# Mutating a minibinder against an HPt domain-containing protein

The target, an HPt domain-containing protein from Oceanococcus atlanticus: MAQFGEALPNKLAEIRKLHCAQANPADEALQAYYTAVHRLAGSAGSYGFRPVSEAARVLDRYLSDVIAGEKTYTPAQAEALLQDLAQSIDTRNTSPEG

The starting binder, a 91-residue miniprotein: MTKEEALEEYVEEIMDIFYYLESKFKGEELFDKLEDVYEEQLEDFKKFSDEHNLFTEEEAEKIILKIFDNQFDMLDDKHGVSFLERFRKRR

Co-folded model of the target and the binder:
Amino acid sequence: MAQFGEALPNKLAEIRKLHCAQANPADEALQAYYTAVHRLAGSAGSYGFRPVSEAARVLDRYLSDVIAGEKTYTPAQAEALLQDLAQSIDTRNTSPEG
Amino acid sequence: MTKEEALEEYVEEIMDIFYYLESKFKGEELFDKLEDVYEEQLEDFKKFSDEHNLFTEEEAEKIILKIFDNQFDMLDDKHGVSFLERFRKRR
Repeated sequence: MAQFGEALPNKLAEIRKLHCAQANPADEALQAYYTAVHRLAGSAGSYGFRPVSEAARVLDRYLSDVIAGEKTYTPAQAEALLQDLAQSIDTRNTSPEG
Repeated sequence: MTKEEALEEYVEEIMDIFYYLESKFKGEELFDKLEDVYEEQLEDFKKFSDEHNLFTEEEAEKIILKIFDNQFDMLDDKHGVSFLERFRKRR
């Protein structure tokens, strides 16, 4: 639906506020970051925004691995994946399905 | 109720159900339970949509299929399984 597509920049802005700029984020901050990304991946895919969902899944998996203790959090890696998500949102505004 | 409100409600509910069942079940049992949820949610959405004059039956079916396709695809990606292929085959 067009209303969900219009909400994507705001959802990205919320996720940017959750992005952890430091190497040792608190567990609560990581969980909040992960939860917002996870919900975006699910909802974007359900509404037909596949590239947005795919980009969000990459960040989702990275954060999940960090929370599980299987990877070390690096702000630069998270930022790179977040930039990929942002690009997927920007390009969706030029080609509405429908 | 608007089309967008109805879509949001069902998308969010289905995501919550997948998250819960994933935490409780695995393998064949998980897949079987999620297929049961599909049948329940499809019938519920078709009835709800008809009562509120939102979508045709064909539109409602496509909507629920798209939501479940995405959710199974995410599970497959996360766990290295083939639930989406099985889901599509059984339809």

The site was mostly helical, centred on the target's stretch from Tyr34 to Tyr47 and on its Arg50, Arg57 and Arg61. It combined arginines with a patch of small residues (Ala41, Gly42, Ser43, Gly45 and Ser46), where the backbone lay close to the surface. The binder approached it with helices 1 and 3.

All structures and effects described here came from a prediction model and may not reflect real binding. Each mutant was compared with the reference, the best design up to that point, and its mutations were carried forward only if it improved on that design.

## p.Val11Tyr + p.Asp16Trp

Under p.Val11Tyr + p.Asp16Trp, predicted binding was worse. Both positions lay in binder helix 1. Val11 had packed on the target's Ser43 and Ser46, and tyrosine extended this to Tyr47. Tryptophan at 16 rested on target Thr35 but gave up the aspartate's salt bridge to Arg39. The binder's Met15 shifted from target Gly42 toward His38, and its Lys78 gained a hydrogen bond to Ser64. The new contacts apparently did not make up for the lost charge pair or the added bulk.

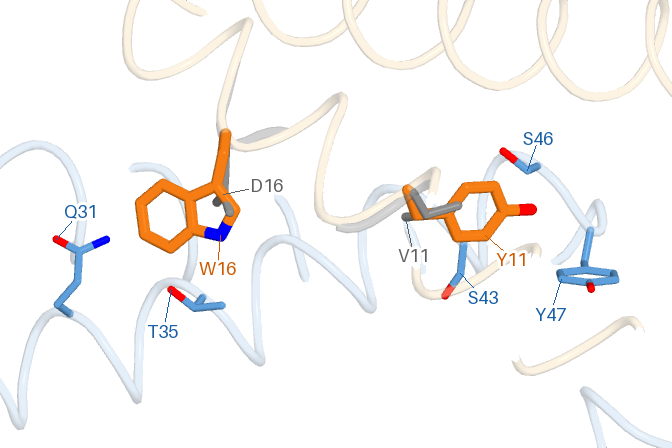
p.Val11Tyr + p.Asp16Trp near target Gln31, Thr35, Ser43, Ser46 and Tyr47, with the old binder laid onto the new pose, old side chains gray, new ones orange and target residues blue. The close-ups each come from a single predicted structure, whose polar contacts are dashed; the text counts only contacts that most of the models share.

## p.Glu12Leu + p.Asp16Glu

The pair p.Glu12Leu + p.Asp16Glu, when placed in the reference, left predicted binding about where it was. Both original acids had formed salt bridges with target Arg39. Glu16 preserved its bridge, Leu12 packed against the arginine instead, and binder Met15 picked up target His38. An acid at 16 may have been enough to satisfy Arg39, whose long side chain also offers a surface for nonpolar packing.

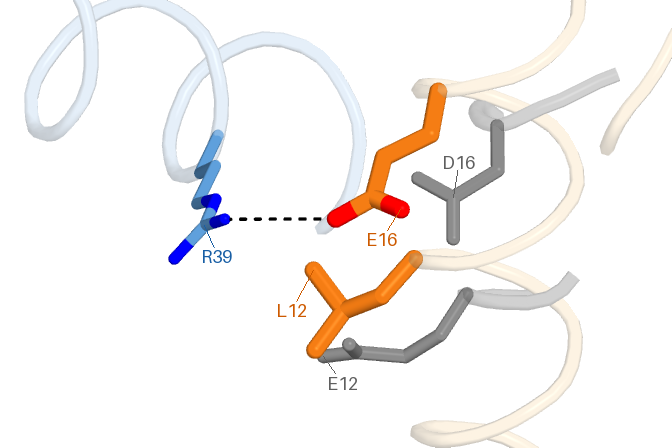
p.Glu12Leu + p.Asp16Glu beside target Arg39.

## p.Met15Glu + p.Gly27Asp

The binder was changed by p.Met15Glu + p.Gly27Asp, and the predicted outcome was a decline. Met15 had packed on target Arg39 and Gly42, whereas Gly27 sat in a binder loop with no steady target contact. The mutant could not be placed reliably. Burying a carboxylate against Gly42 may have been costly despite the nearby arginine, or the loop may have needed glycine's flexibility.

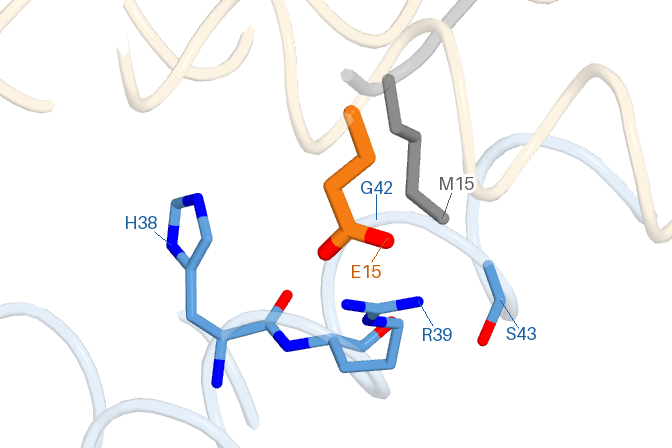
p.Met15Glu with target His38, Arg39, Gly42 and Ser43.

## p.Lys3Tyr + p.Asp73Tyr

The effect of p.Lys3Tyr + p.Asp73Tyr on computed binding was negative, and the mutant's position on the target was uncertain. Binder Lys3 had made no lasting contact, but Asp73, in helix 3, had formed salt bridges with target Arg50 and Arg57. Tyrosine cannot supply that charge, making position 73 the likelier cause.

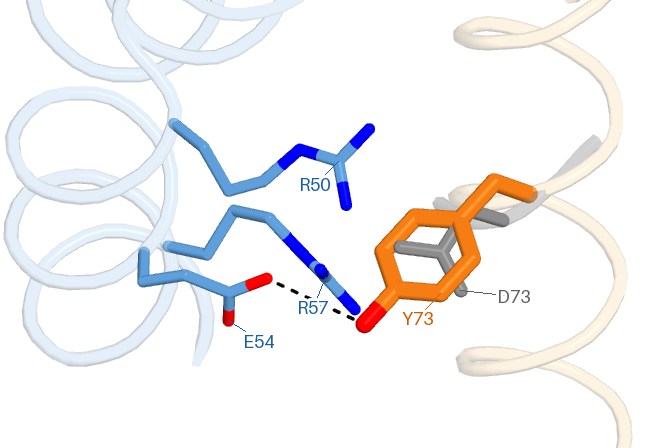
p.Asp73Tyr with target Arg50, Glu54 and Arg57.

## p.Glu12Pro + p.Asp16Tyr

For the p.Glu12Pro + p.Asp16Tyr mutant, the expected strength of binding shrank sharply, and no dependable pose emerged. Neither new residue could replace the original salt bridges to target Arg39. Proline also lacks the amide hydrogen needed within a helix, so it may have distorted binder helix 1.

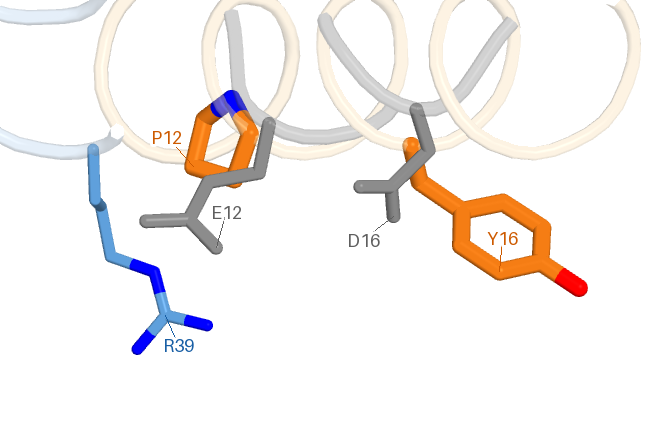
p.Glu12Pro + p.Asp16Tyr beside target Arg39.

## p.Asp73Glu + p.Asp77Glu

Applied to the reference, p.Asp73Glu + p.Asp77Glu was roughly neutral for predicted binding. Glu73 kept the salt bridges to target Arg50 and Arg57, and Glu77 kept the one to Arg61 while also reaching Arg57. These flexible arginines seemed to accommodate an extra methylene group as long as the charge remained.

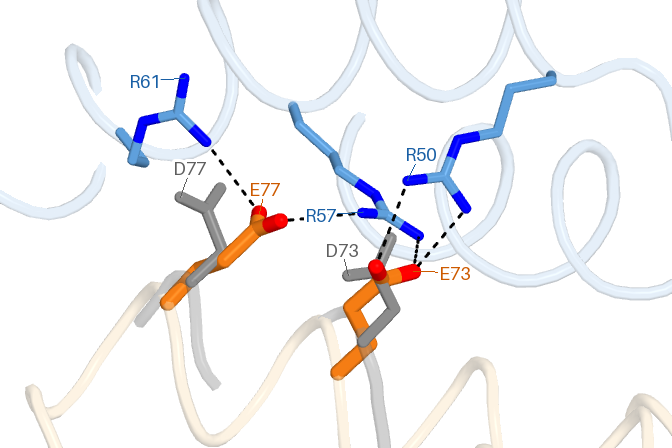
p.Asp73Glu + p.Asp77Glu with target Arg50, Arg57 and Arg61.

## p.Ile67Phe + p.Gln71Asn

Under p.Ile67Phe + p.Gln71Asn, modelled binding was much worse, with no trustworthy arrangement of the complex. In helix 3, Ile67 had only grazed target Ser46, and Gln71 had only grazed Gly42. Such light contacts did not explain so large a loss. A bulkier ring or a shorter amide may have upset the binder's own packing.

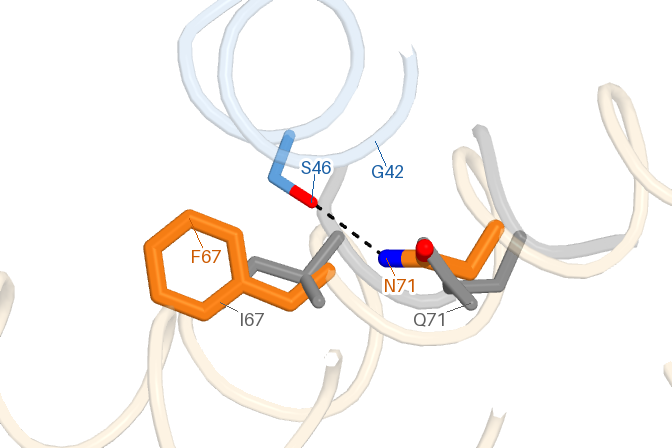
p.Ile67Phe + p.Gln71Asn near target Gly42 and Ser46.

## p.Val11Tyr + p.Gln71Tyr

Placed in the reference, p.Val11Tyr + p.Gln71Tyr shifted predicted binding unfavorably and left the pose in doubt. Val11 had rested on the target's Ser43 and Ser46, with Gln71 at the edge of Gly42. Large rings facing this shallow patch could have held the helices apart. Tyr11 had now appeared in two weaker mutants, though never alone.

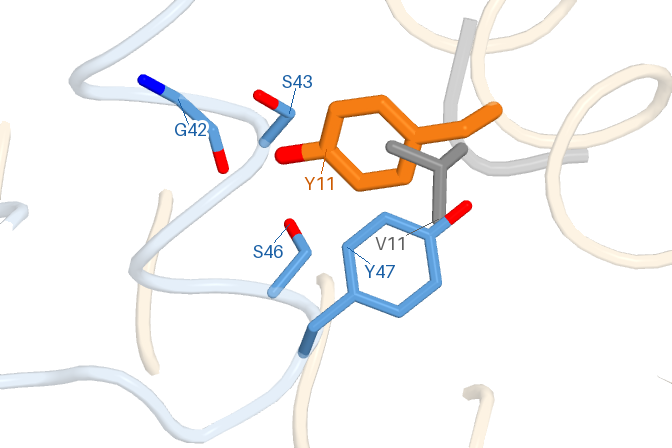
p.Val11Tyr near target Gly42, Ser43, Ser46 and Tyr47, with the mutant laid onto the earlier design's pose.

## p.Asn70Leu + p.Lys78Glu

With p.Asn70Leu + p.Lys78Glu introduced into helix 3, the predicted outcome was a steep decline, and the binder found no reliable placement. Asn70 had packed on target Gly45 and hydrogen-bonded to Arg57 and the backbone of Gly42. Leucine is similar in size, but its side chain cannot form those bonds, which plausibly explained the loss. Lys78 had only brushed target Arg61, although reversing its charge could also have contributed.

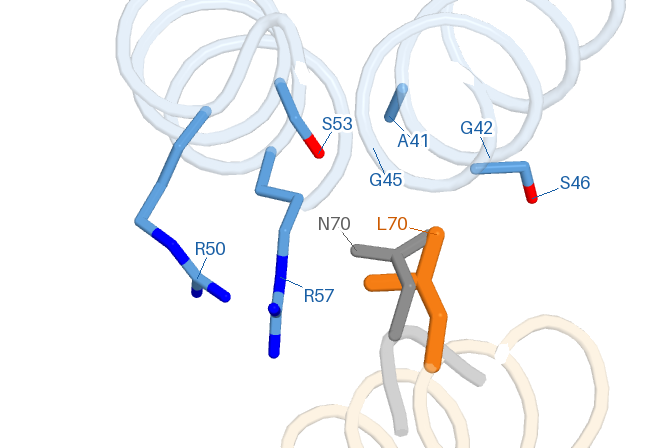
p.Asn70Leu with target Ala41, Gly42, Gly45, Ser46, Arg50, Ser53 and Arg57.

## p.Val11Ile + p.Tyr19Phe

The effect of p.Val11Ile + p.Tyr19Phe on predicted binding was positive, and this mutant became the reference. Ile11 retained the packing on target Ser43 and Ser46 and reached Tyr47. Tyrosine at 11 had reached it too, so the advantage may have lain in doing so with little extra bulk. Further along helix 1, Tyr19 had lacked a steady contact, whereas Phe19 packed on target His38, perhaps because the ring settled more easily without its hydroxyl. Binder Lys78 also gained a hydrogen bond to target Tyr34. The credit could not be divided between the mutations.

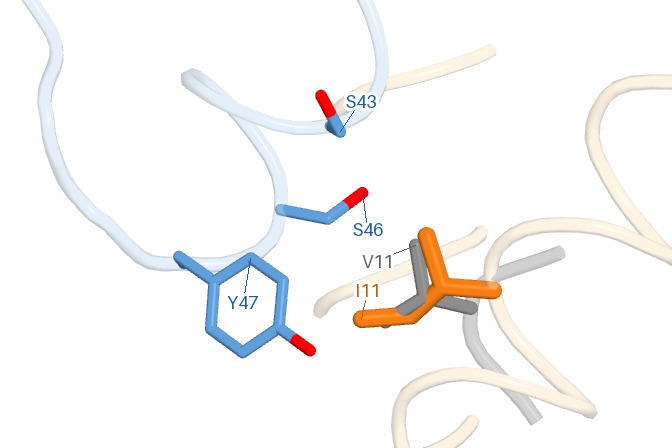
p.Val11Ile with target Ser43, Ser46 and Tyr47.

## p.Ile11Val + p.Gln71Asn

For the p.Ile11Val + p.Gln71Asn mutant, the computed strength of binding fell. Restoring valine removed the contact with target Tyr47, and binder Met15 lost the packing on Ser43 that it had in the reference. Gln71 had lightly touched target Gly42 and Ser46, while Asn71 brushed only Ser46. The result agreed with a benefit from isoleucine, but the shorter amide might have been responsible as well.

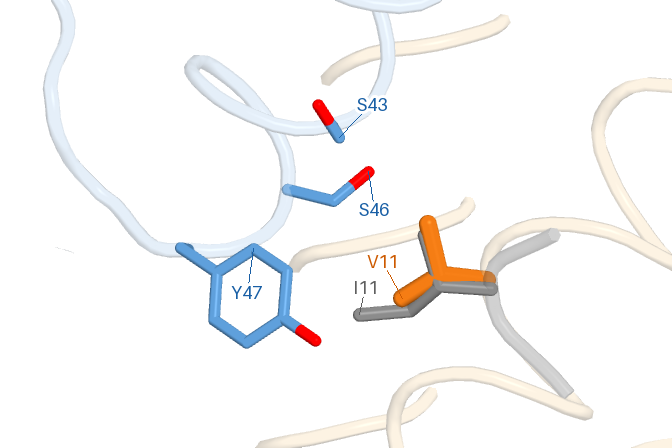
p.Ile11Val with target Ser43, Ser46 and Tyr47.

## p.Asp73Asn + p.Met74Glu

Applied to the reference, p.Asp73Asn + p.Met74Glu strongly disfavored predicted binding and gave no credible pose. Asparagine removed the charge that had paired Asp73 with target Arg50 and Arg57. Glutamate put a charge where Met74 had packed on target Ala41, Gly42 and Arg57. Moving the acid one position along preserved the net charge but probably spoiled both the salt bridges and the nonpolar packing.

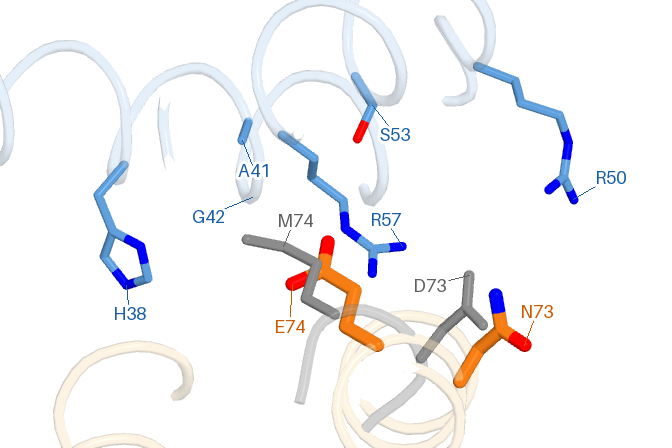
p.Asp73Asn + p.Met74Glu with target His38, Ala41, Gly42, Arg50, Ser53 and Arg57.

## p.Glu4Arg + p.Glu12Ala

Under p.Glu4Arg + p.Glu12Ala, expected binding was far worse, and the docking became uncertain. In the reference, binder Glu4 had hydrogen-bonded to the backbone of target Gln3, and Glu12 had paired with Arg39. Leucine at 12 had been tolerated alongside Glu16, so the missing bridge alone was an unlikely explanation. Alanine may have been too short to pack in its place, or Arg4 may have been unwelcome against an arginine-rich surface.

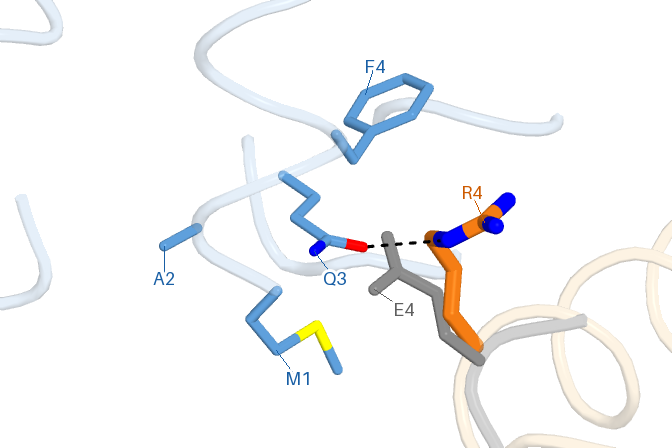
p.Glu4Arg near target Met1, Ala2, Gln3 and Phe4.

## p.Met15Asn + p.Ser23Gln

The pair p.Met15Asn + p.Ser23Gln, when placed in the reference, shifted predicted binding favorably, and both mutations were carried forward. Met15 had packed on target Arg39, Gly42 and Ser43, whereas Asn15 hydrogen-bonded to the backbone of Arg39. Unlike the glutamate tried earlier, asparagine is short, neutral and able to donate a hydrogen bond, which may have suited this close approach. Neither serine nor glutamine at binder position 23 held a target contact. Elsewhere, binder Phe19 added packing on target Thr35, and Lys78 formed a salt bridge with target Asp60.

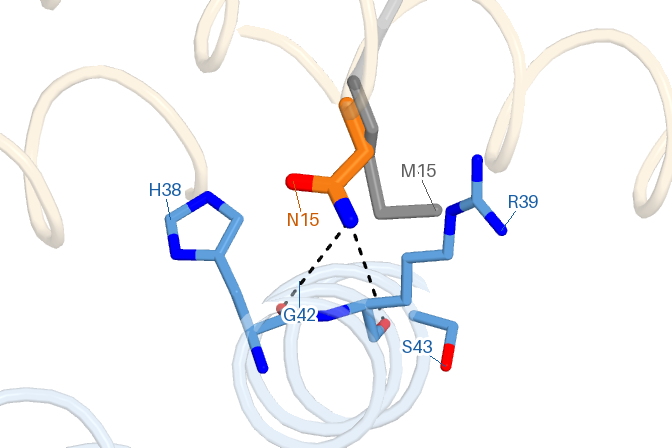
p.Met15Asn with target His38, Arg39, Gly42 and Ser43.

## p.Lys46Leu + p.Phe68Thr

The binder was changed by p.Lys46Leu + p.Phe68Thr, and the predicted outcome was an improvement, making this mutant the reference. Binder positions 46, in helix 2, and 68, in helix 3, had no steady target contact before or after. Asn15 even lost its hydrogen bond to the backbone of target Arg39, so that bond seemed dispensable. The contacts did not explain the gain, which may have arisen within the binder's fold.

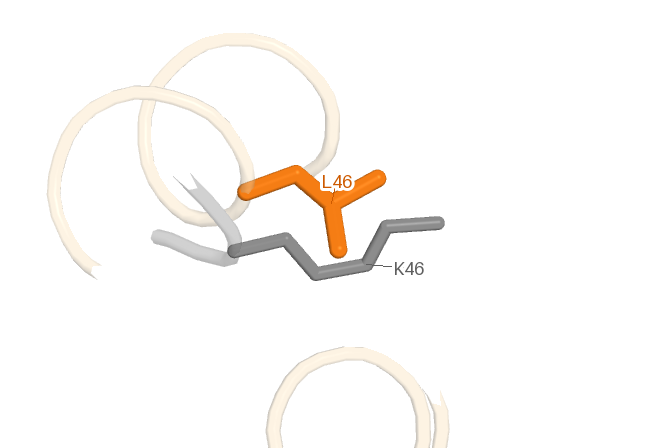
p.Lys46Leu, with no target residue close enough to be drawn.

## p.Ile17Leu + p.Gln71Asp

The effect of p.Ile17Leu + p.Gln71Asp on modelled binding was negative. Position 17, in binder helix 1, stayed clear of the target with either side chain, and Asp71 lost the glutamine's faint contact with target Gly42. That small difference offered little explanation. Every mutant replacing Gln71 had fared worse, however, hinting at a role for it, although each had carried a second mutation.

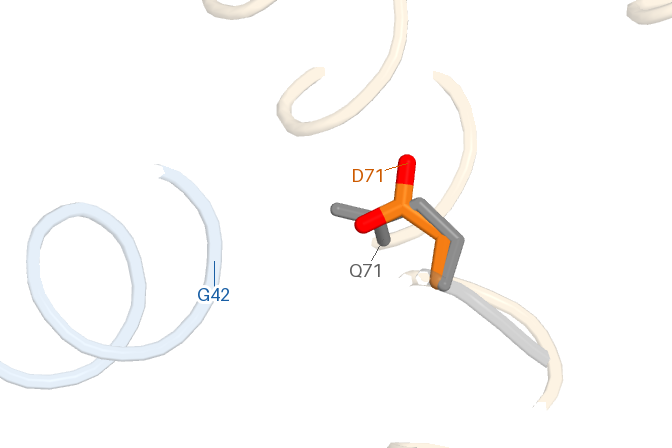
p.Gln71Asp near target Gly42.

## p.Asp73Glu + p.Asp77Glu

For p.Asp73Glu + p.Asp77Glu, now made in the current reference, the predicted strength of binding stayed about the same. Position 73 remained paired with target Arg50 and Arg57, and position 77 with Arg57. As before, charge appeared to matter more than side-chain length, and the aspartates were retained.

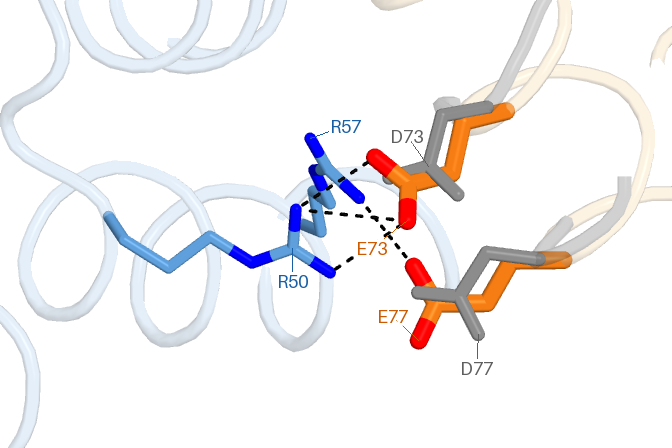
p.Asp73Glu + p.Asp77Glu with target Arg50 and Arg57.

## p.Ile11Thr + p.Glu22Leu

Applied to the reference, p.Ile11Thr + p.Glu22Leu heavily disfavored predicted binding, leaving the complex without a convincing pose. Ile11 had packed on target Ser43, Ser46 and Tyr47, while Glu22, also in helix 1, had only skimmed His38. Threonine is branched like isoleucine but shorter and polar, so it probably covered this patch poorly. A contribution from Leu22 could not be excluded.

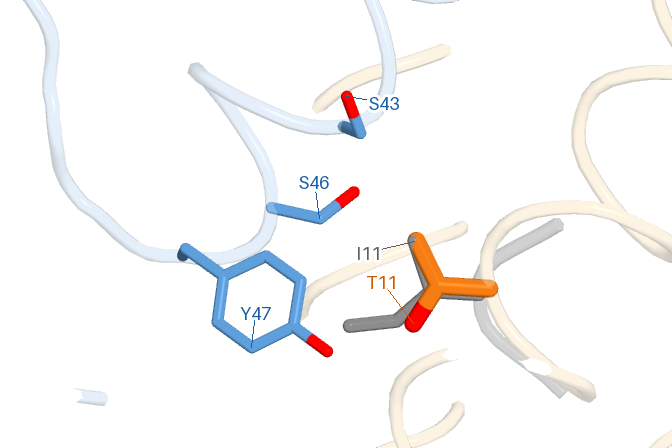
p.Ile11Thr with target Ser43, Ser46 and Tyr47.

## The final design

The best design overall carried p.Val11Ile + p.Met15Asn + p.Tyr19Phe + p.Ser23Gln + p.Lys46Leu + p.Phe68Thr. It was predicted to bind far better than the starting binder, and its interface was modelled with confidence.

The final binder sequence: MTKEEALEEYIEEINDIFFYLEQKFKGEELFDKLEDVYEEQLEDFLKFSDEHNLFTEEEAEKIILKITDNQFDMLDDKHGVSFLERFRKRR

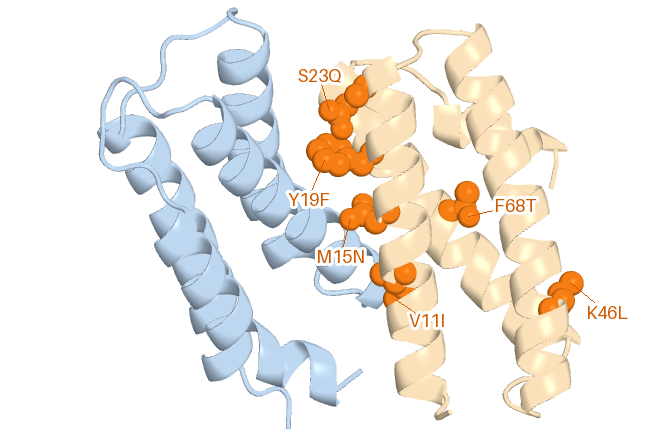
The whole final complex, with the target pale blue, the binder pale orange and the side chains that differ from the start as orange spheres.

## What this target wanted from a binder

On helix 1, the predictions favored a medium-sized aliphatic residue at 11, with isoleucine covering the target's Ser43, Ser46 and Tyr47. They also favored phenylalanine at 19, against target Tyr34, Thr35 and His38, and an acid at 16 for Arg39. Binder Glu4 rested on target Gln3. Position 12 tolerated leucine, and position 15 accepted a neutral asparagine that ultimately held no steady contact.

On helix 3, the favored design kept the amide of Asn70, which packed on target Gly45 and hydrogen-bonded to Ser46, Arg57 and the backbone of Gly42. Met74 supplied nonpolar packing on target Ala41, Gly42 and Arg57. Aspartate or glutamate served at 73, facing target Arg50 and Arg57, and at 77, facing Arg57. Lys78 paired with target Asp60 and hydrogen-bonded to Tyr34, with a backbone hydrogen bond also linking it to Arg61.

The predictions argued against tyrosine or threonine at binder position 11, aromatic rings at 16, proline within helix 1 and glutamate at 15 or 74. They also disfavored reversing the charge at 4 or 78, removing it at 73, and replacing Asn70 or Gln71. Because the mutations came in pairs, each of these preferences remained an inference.